The target was thioredoxin.

Target sequence: MSAGGNCGACKQPLWPDQVLELTDQSFAAHTGRSDLPVLVDFWASWCGPCKMMAPQFEQAAKDWRGKVRFAKLNTEQAQGPASQFGIRSIPTMILFQNGREVARQSGAMNQAQISQWLQSKGIR

Starting nanobody, numbered sequentially along the chain: DVQLVESGGGLVQPGGSLRLSCAASESNLSDYDVAWYRQGPGEQRELVAVIMINGLEYYADSVKGRFTISRDNAKNMVYLLMSNLRPEDTAVYYCNRALGGPWGQGTQVTVSS

Folding the sequences together gives this model.
Amino acid sequence: MSAGGNCGACKQPLWPDQVLELTDQSFAAHTGRSDLPVLVDFWASWCGPCKMMAPQFEQAAKDWRGKVRFAKLNTEQAQGPASQFGIRSIPTMILFQNGREVARQSGAMNQAQISQWLQSKGIR
Amino acid sequence: DVQLVESGGGLVQPGGSLRLSCAASESNLSDYDVAWYRQGPGEQRELVAVIMINGLEYYADSVKGRFTISRDNAKNMVYLLMSNLRPEDTAVYYCNRALGGPWGQGTQVTVSS
Repeated sequence: MSAGGNCGACKQPLWPDQVLELTDQSFAAHTGRSDLPVLVDFWASWCGPCKMMAPQFEQAAKDWRGKVRFAKLNTEQAQGPASQFGIRSIPTMILFQNGREVARQSGAMNQAQISQWLQSKGIR
Repeated sequence: DVQLVESGGGLVQPGGSLRLSCAASESNLSDYDVAWYRQGPGEQRELVAVIMINGLEYYADSVKGRFTISRDNAKNMVYLLMSNLRPEDTAVYYCNRALGGPWGQGTQVTVSS
């Protein structure tokens, strides 16, 4: 379920206030045309650590509201981006800035670890 | 892309066991989450088990307690040990990277008296 409308001046897709579910079709626009960094959690329903991380990722999204846009991509339903970015294991988070991957982290992280990781990449 | 080759299928009696093998020719399987799938006659391919790079395992409910996925990094192999086999386990079994890749020919498992 996507948020409505676009920002008229910036031509960016609108973001919800919480974690956005991306698809094969929406991935490029949301990662490529964002005025904020975008953190994408690649996950699957069979992945226990992914499911344990999900609420932590959602809390981190609230902590970073207005500073980082948080998204998730279900690799069972949207295989294009995982292949494009060479993801071999999940969970994997990829941080995009100015339309480009600037960092990635494999393995589950809790809310505090996600925040510390973002800070270590220079996000304020 | 990584091409994986399945082997170890065959005809087995109900209650029997088989071990399937998954080999890679060009890549180190320890770098991937690897999965077994199966496709029965007239059925869609279904996920059976996953072994993640950190060693955690996932099993479909239909095989829990009977099947064991494992990997041997020294031999660059992933295995599916199938125990207490039932006729409904009859299928072509495939291994693949859990996040997607090209499909091999699979290996046939037939459980019949």

All structures were generated by modelling, and every effect on binding was predicted from them rather than measured.

## Step 1: Positions 31 and 99

Mutating the nanobody's Asp31 to Glu and Leu99 to Val was predicted to be beneficial, and both mutations entered the template, the best design so far. In CDR1, Glu31 preserved the salt bridge to target Arg88. In CDR3, leucine had touched target Trp46, Thr75 and Ile87 through Ile90, whereas the smaller valine settled against Thr75 and Ile87. Neither mutation could be credited separately.

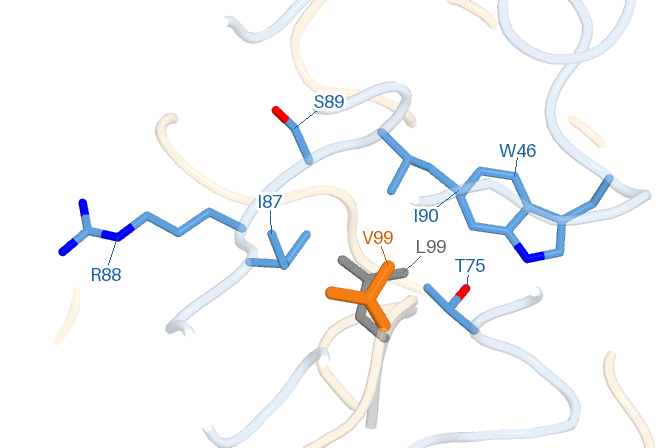
Leu99 to Val, with the old side chain gray, the new one orange, and target residues including Thr75 and Ile87 blue. Dashes in these pictures mark polar contacts in a single prediction; a bond that most other predictions lack is treated as absent in the text.

## Step 2: Position 52

Predicted affinity rose when Met52 was mutated to Gln, which was carried forward. This CDR2 methionine had lain against target Trp46 and Pro49. Glutamine gave up Pro49, kept Trp46 and hydrogen-bonded to the backbone of Ile90. Its amide probably helped by satisfying a polar backbone group that methionine could not.

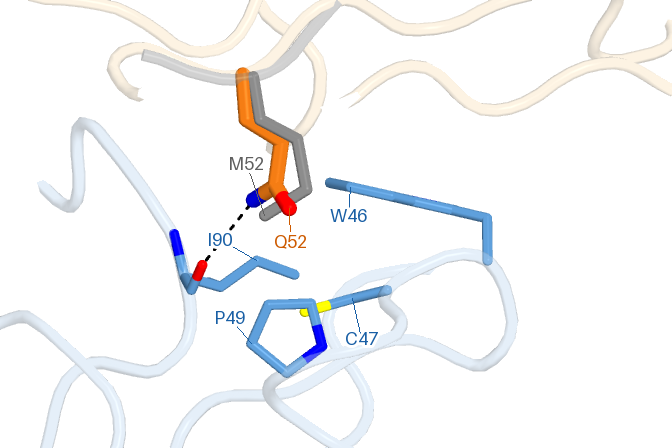
Met52 to Gln beside target Trp46, Pro49 and Ile90.

## Step 3: Position 34

Val34 to Met was predicted to be neutral and was not kept. Neither residue at this CDR1 position made lasting contact with thioredoxin.

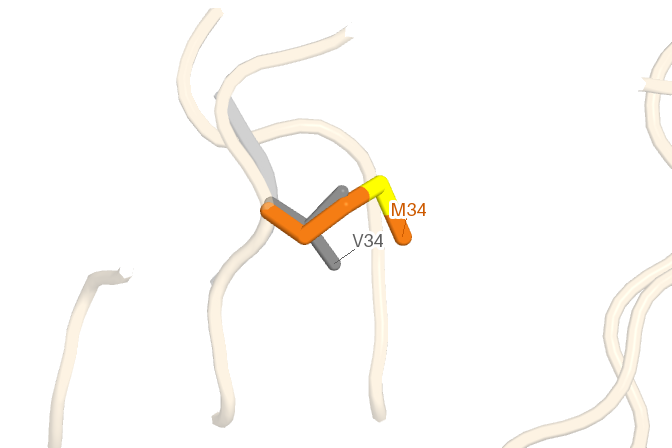
Val34 to Met, with no target residue near enough to draw.

## Step 4: Positions 31, 98 and 100

A variant combining Glu31 to Gln, Ala98 to Met and Gly100 to Gln was expected to be a weaker binder and was set aside. Met98 reached beyond target Trp46 to Thr75 and Ile90, and Gln100 hydrogen-bonded to the Ile87 backbone. However, the salt bridge to Arg88 became a simple hydrogen bond, and the binder's Asp33 and Val99 lost packing. The missing charge and disturbed neighbours may have outweighed the additions.

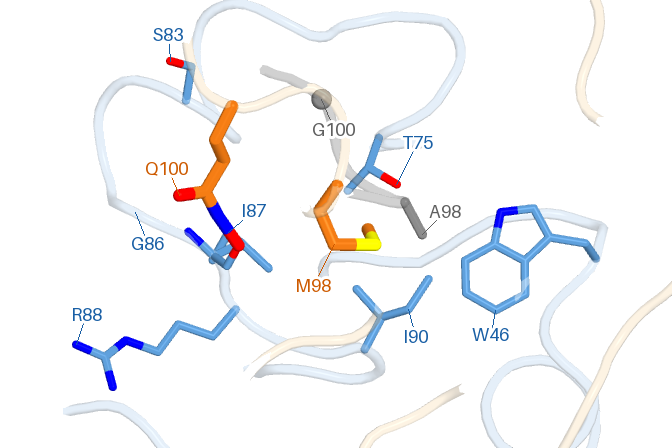
Ala98 to Met and Gly100 to Gln near target Trp46, Thr75, Ile87 and Ile90.

## Step 5: Positions 32, 58 and 100

Together, Tyr32 to Asp, Tyr58 to Arg and Gly100 to Lys were expected to reduce affinity sharply, so the template stood. Asp32 added a salt bridge to target Arg88, while Lys100, like glycine, only grazed Gln79. In CDR2, Arg58 traded tyrosine's packing on target Trp46 for a hydrogen bond to its backbone and brought a positive charge close to Lys51. That repulsion and the lost aromatic contact were plausible causes.

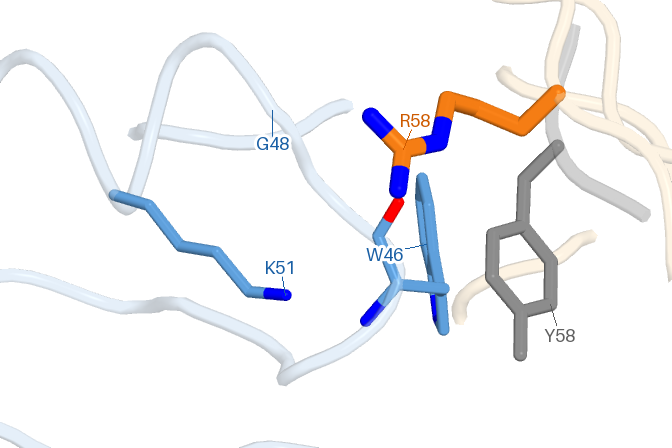
Tyr58 to Arg near target Trp46, Gly48 and Lys51.

## Step 6: Positions 33 and 53

With Asp33 to Glu and Ile53 to Thr, predicted affinity fell steeply, and both were discarded. The CDR1 aspartate had touched target Trp46 and Ser89, bonded to the Ile90 backbone and formed a backbone-to-backbone hydrogen bond with Arg88. Glutamate lost that last bond, perhaps because its extra length displaced the main chain. The smaller Thr53 also scarcely reached target Ser89, against which isoleucine had rested.

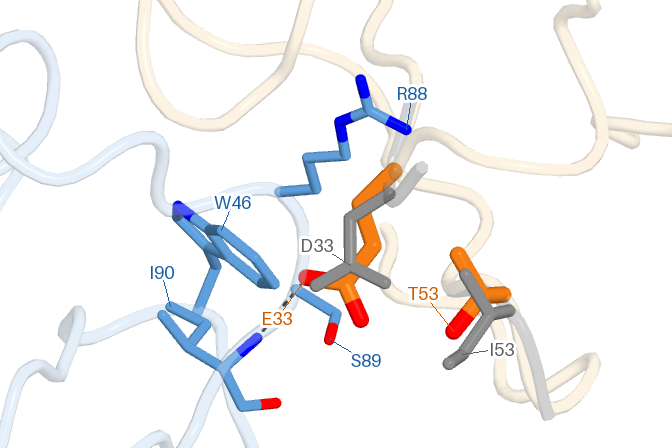
Asp33 to Glu and Ile53 to Thr beside target Arg88, Ser89 and Ile90.

## Step 7: Positions 33 and 99

The pairing of Asp33 to Tyr with Val99 to Phe was predicted to bind far worse and was dropped. Tyr33 kept the main-chain bond to target Arg88, but merely packed against Ile90 where aspartate had hydrogen-bonded. Phe99 left target Thr75 and Ile90 for Ala82, Ser83 and Gly86, and the binder's Ala98 lost Trp46. New contacts elsewhere apparently did not compensate for accommodating these rings.

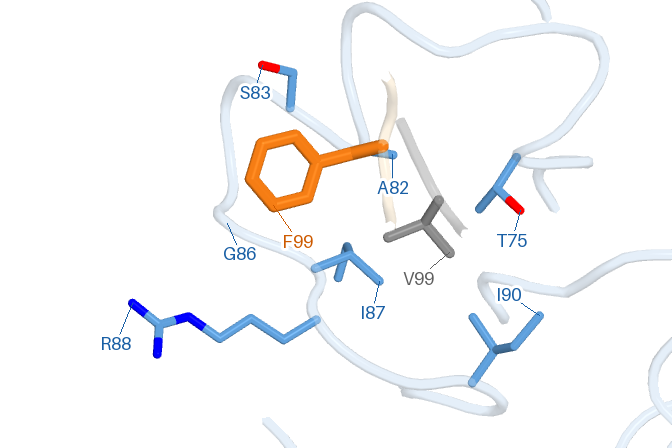
Val99 to Phe among target Thr75, Ala82, Ser83, Gly86 and Ile87.

## Step 8: Positions 33 and 98

Asp33 to Tyr, this time with Ala98 to Val, was predicted to be strongly deleterious and was not adopted. The variant could not be placed reliably on thioredoxin, so its contacts offered no explanation. The recurrence of Tyr33 cast suspicion on that residue.

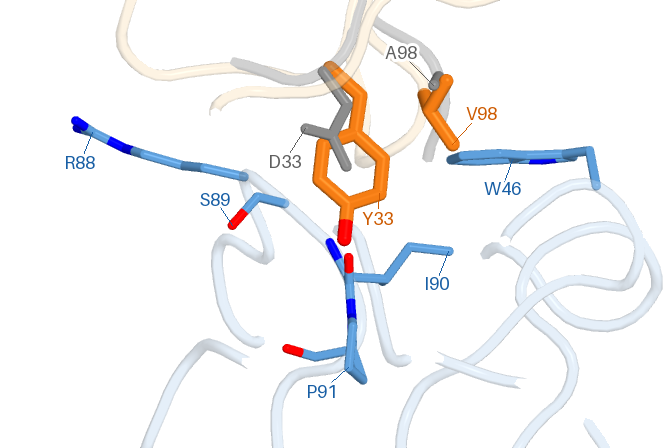
Asp33 to Tyr and Ala98 to Val, laid onto the template's pose near target Trp46 and Arg88 to Pro91.

## Step 9: Positions 50, 53 and 58

Mutating Val50 to Trp, Ile53 to Leu and Tyr58 to Glu gave what was expected to be a much weaker binder, which was rejected. Trp50 extended from target Trp46 to Cys47 and Pro49, Leu53 stayed on Ser89, and Glu58 abandoned Trp46 for Gly48. The nanobody shifted, pulling its Asp33 and Gln52 off Trp46 and its Leu56 off Pro49. The bulky Trp50 may have crowded a site that valine already filled.

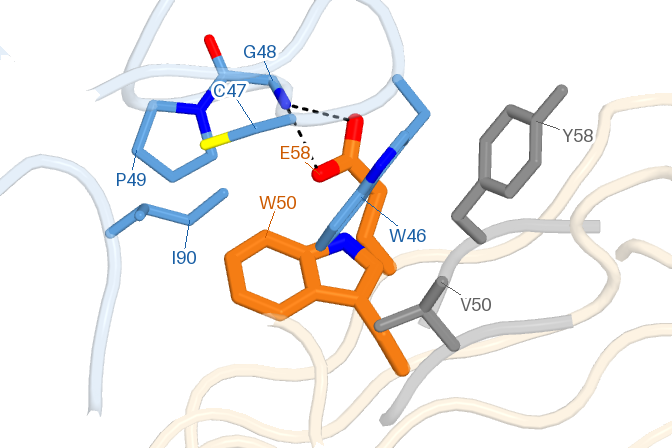
Val50 to Trp and Tyr58 to Glu beside target Trp46 to Pro49.

## Step 10: Position 33

On its own, Asp33 to Asn was expected to reduce affinity greatly, and aspartate was retained. No dependable binding geometry emerged. Asparagine is nearly the same size but neutral, suggesting that the carboxylate mattered, probably as a hydrogen-bond acceptor for the backbone of target Ile90.

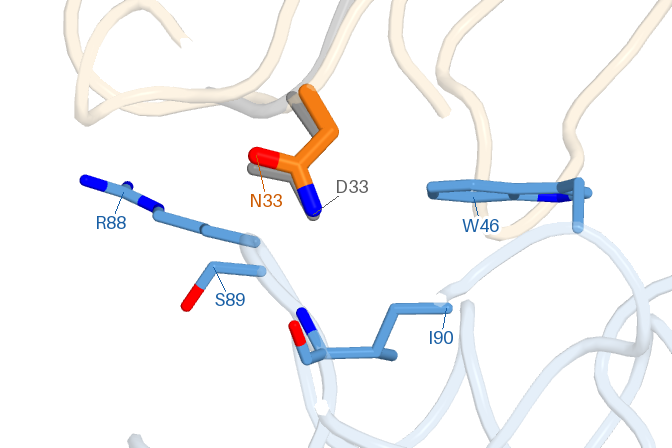
Asp33 to Asn near target Trp46, Arg88, Ser89 and Ile90.

## Step 11: Position 98

Ala98 to Ile left predicted affinity essentially unchanged and was not taken up at this step. Isoleucine added target Ser89 and Ile90 to alanine's contact with Trp46. Meanwhile, the binder's Val99 exchanged Ile90 for Ala82 and Ser83, and its Asp33 lost Trp46, so gains and losses seemed to cancel.

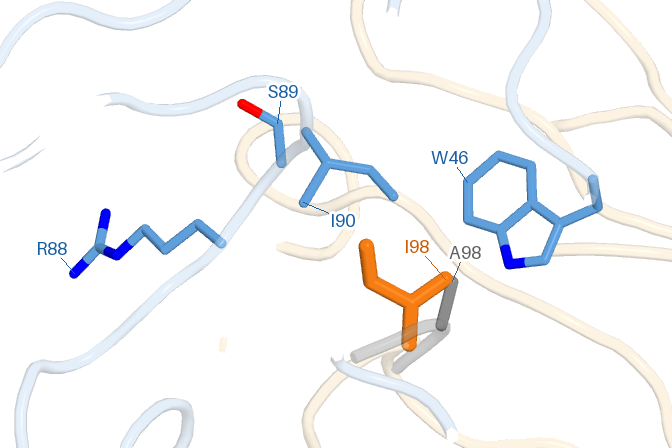
Ala98 to Ile beside target Trp46, Ser89 and Ile90.

## Step 12: Position 99

The Val99 to Trp variant was predicted to bind worse, so valine stayed. Tryptophan kept target Thr75, Ile87 and Arg88, gained Ala82 and a hydrogen bond to the Ile87 backbone, and lost Ile90. The binder's Asp33 also left Trp46. These contacts did not clearly explain the decline, although the site may have suited a compact side chain.

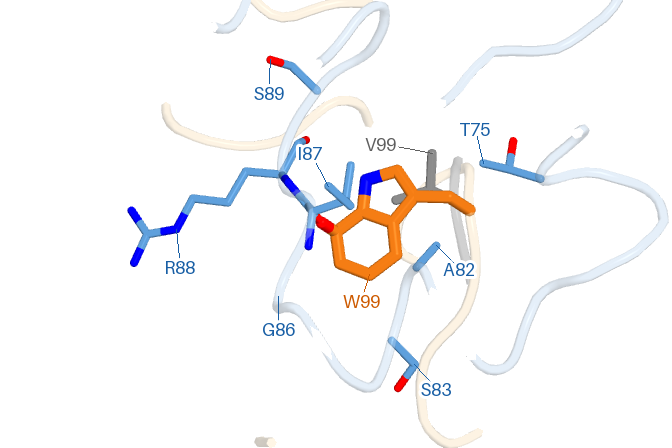
Val99 to Trp among target Thr75, Ala82, Ile87 and Arg88.

## Step 13: Positions 56, 98 and 100

Leu56 to Ile, Ala98 to Ile and Gly100 to Pro were jointly expected to enhance affinity, and this variant became the template. Ile56 maintained the contact with target Pro49, Ile98 spanned Trp46 and Ile90, and the binder's Val99 again moved toward Ala82 and Ser83. Pro100 only brushed target Gln79 but may have stiffened CDR3. Because Ile98 alone had appeared neutral, the gain presumably required at least one of the other mutations.

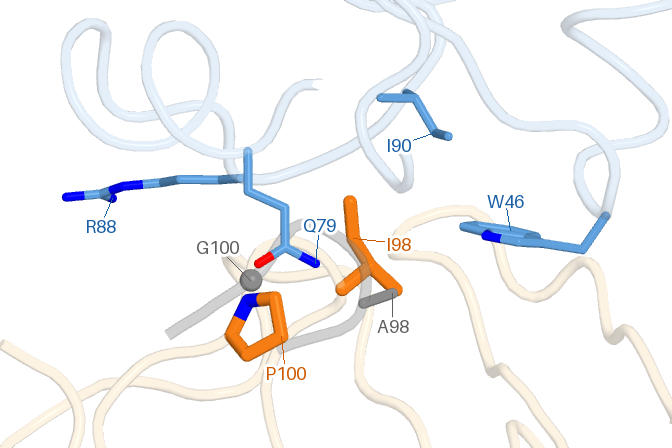
Ala98 to Ile and Gly100 to Pro near target Trp46, Gln79 and Ile90.

## Step 14: Positions 33 and 53

Predicted affinity fell far below the new template's with Asp33 to Asn and Ile53 to Thr, and neither was kept. As in step 10, the complex had no trustworthy arrangement. Asn33 could have accounted for this by itself, leaving the effect of Thr53 unresolved.

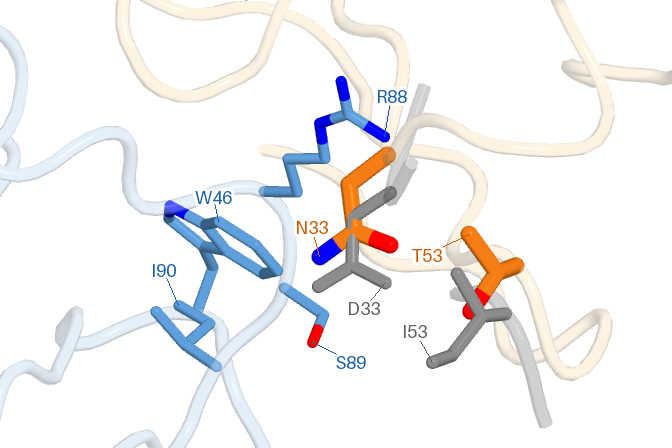
Asp33 to Asn and Ile53 to Thr near target Arg88, Ser89 and Ile90.

## Step 15: Positions 33, 98 and 100

The combination of Asp33 to Thr, Ile98 to Leu and Pro100 to Tyr was predicted to be highly deleterious and was abandoned. Thr33 bonded to the backbone of target Arg88 but lost Ser89 and Ile90. Leu98 moved from target Trp46 and Ile90 to Ile87 and Arg88. Losing the hold on Ile90 probably cost more than Tyr100 gained by packing against target Gln79.

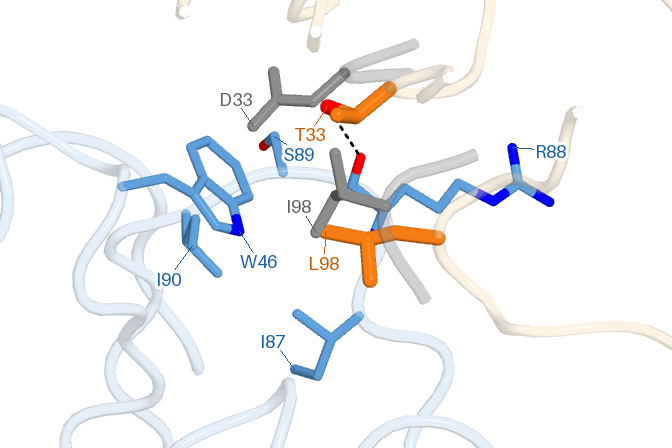
Asp33 to Thr and Ile98 to Leu beside target Trp46 and Ile87 to Ile90.

## Step 16: Position 58

Tyr58 to His was predicted to bind about as well as the template, which remained in place. Histidine still lay against target Trp46 and also hydrogen-bonded to its backbone. Unlike arginine and glutamate earlier, it preserved a ring against the indole, which may explain the tolerance.

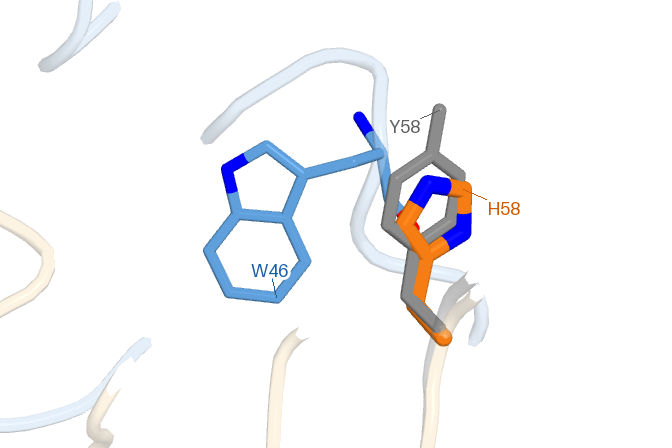
Tyr58 to His beside target Trp46.

## Step 17: Positions 28 and 54

Asn28 to Ile with Asn54 to Ser was predicted to be neutral, and the pair was not retained. These CDR1 and CDR2 positions had no consistent contact with the target before or after mutation.

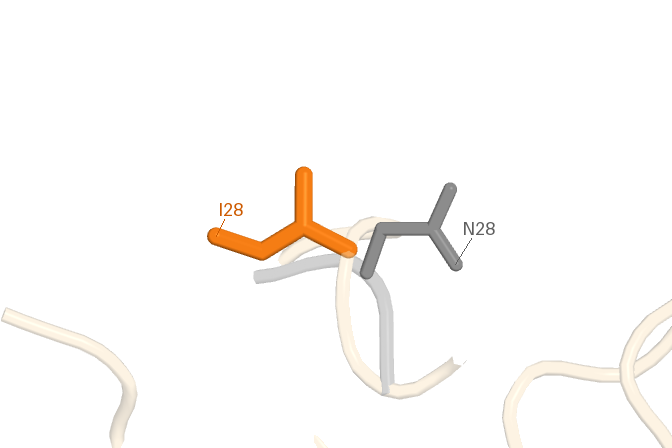
Asn28 to Ile, with no target residue within drawing range.

## Step 18: Position 28

Alone, Asn28 to Ile likewise made no appreciable difference to predicted affinity and was left out. The isoleucine again found no stable partner on thioredoxin.

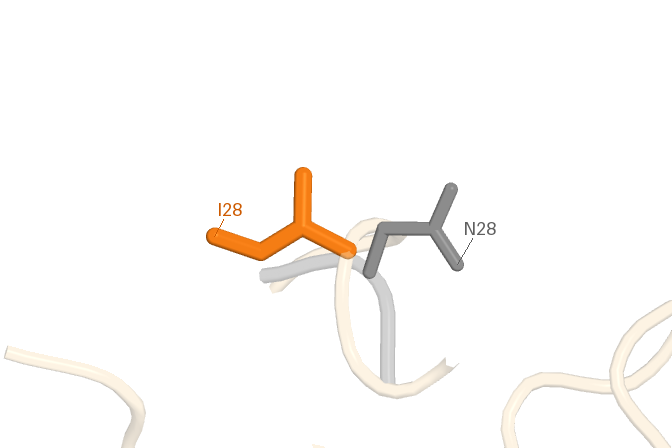
Asn28 to Ile, without any target residue close enough to show.

## The resulting design

The best design overall was the template from step 13, carrying Glu31, Gln52, Ile56, Ile98, Val99 and Pro100. It was expected to be a far stronger binder than the starting nanobody, and its interface was modelled with confidence.

Final sequence: DVQLVESGGGLVQPGGSLRLSCAASESNLSEYDVAWYRQGPGEQRELVAVIQINGIEYYADSVKGRFTISRDNAKNMVYLLMSNLRPEDTAVYYCNRIVPGPWGQGTQVTVSS

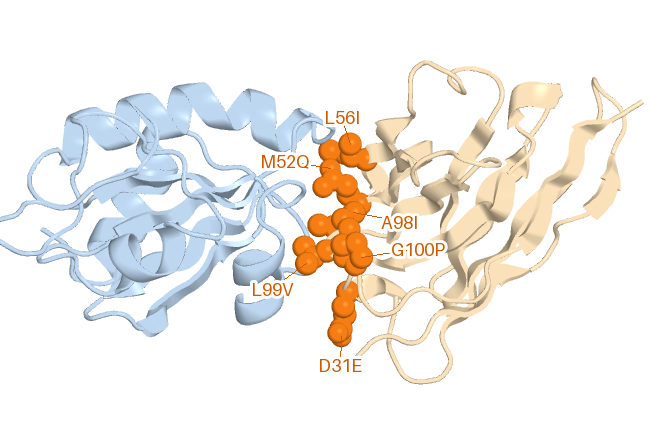
The final complex, with thioredoxin pale blue, the nanobody pale orange and the mutated side chains as orange spheres.

The predictions favored a binder that enclosed target Trp46 and hydrogen-bonded to the loop from Arg88 to Ile90. Around Trp46, they supported the aliphatic Leu47, Val50 and Ile98 and a ring at position 58. Along the loop, they favored Asp33 above all, with Gln52 also bonding to the Ile90 backbone, an acid at position 31 and Tyr32 meeting Arg88, and Ile53 resting on Ser89. Compact hydrophobic residues suited position 56, against target Pro49, and position 99, against Thr75, Ala82, Ser83 and Ile87.

The changes to avoid, by these predictions, were replacing Asp33 and placing a large aromatic at position 99. Bulk at position 50 and charge at position 58, especially a positive one near target Lys51, were also disfavored, though only in combination with other mutations.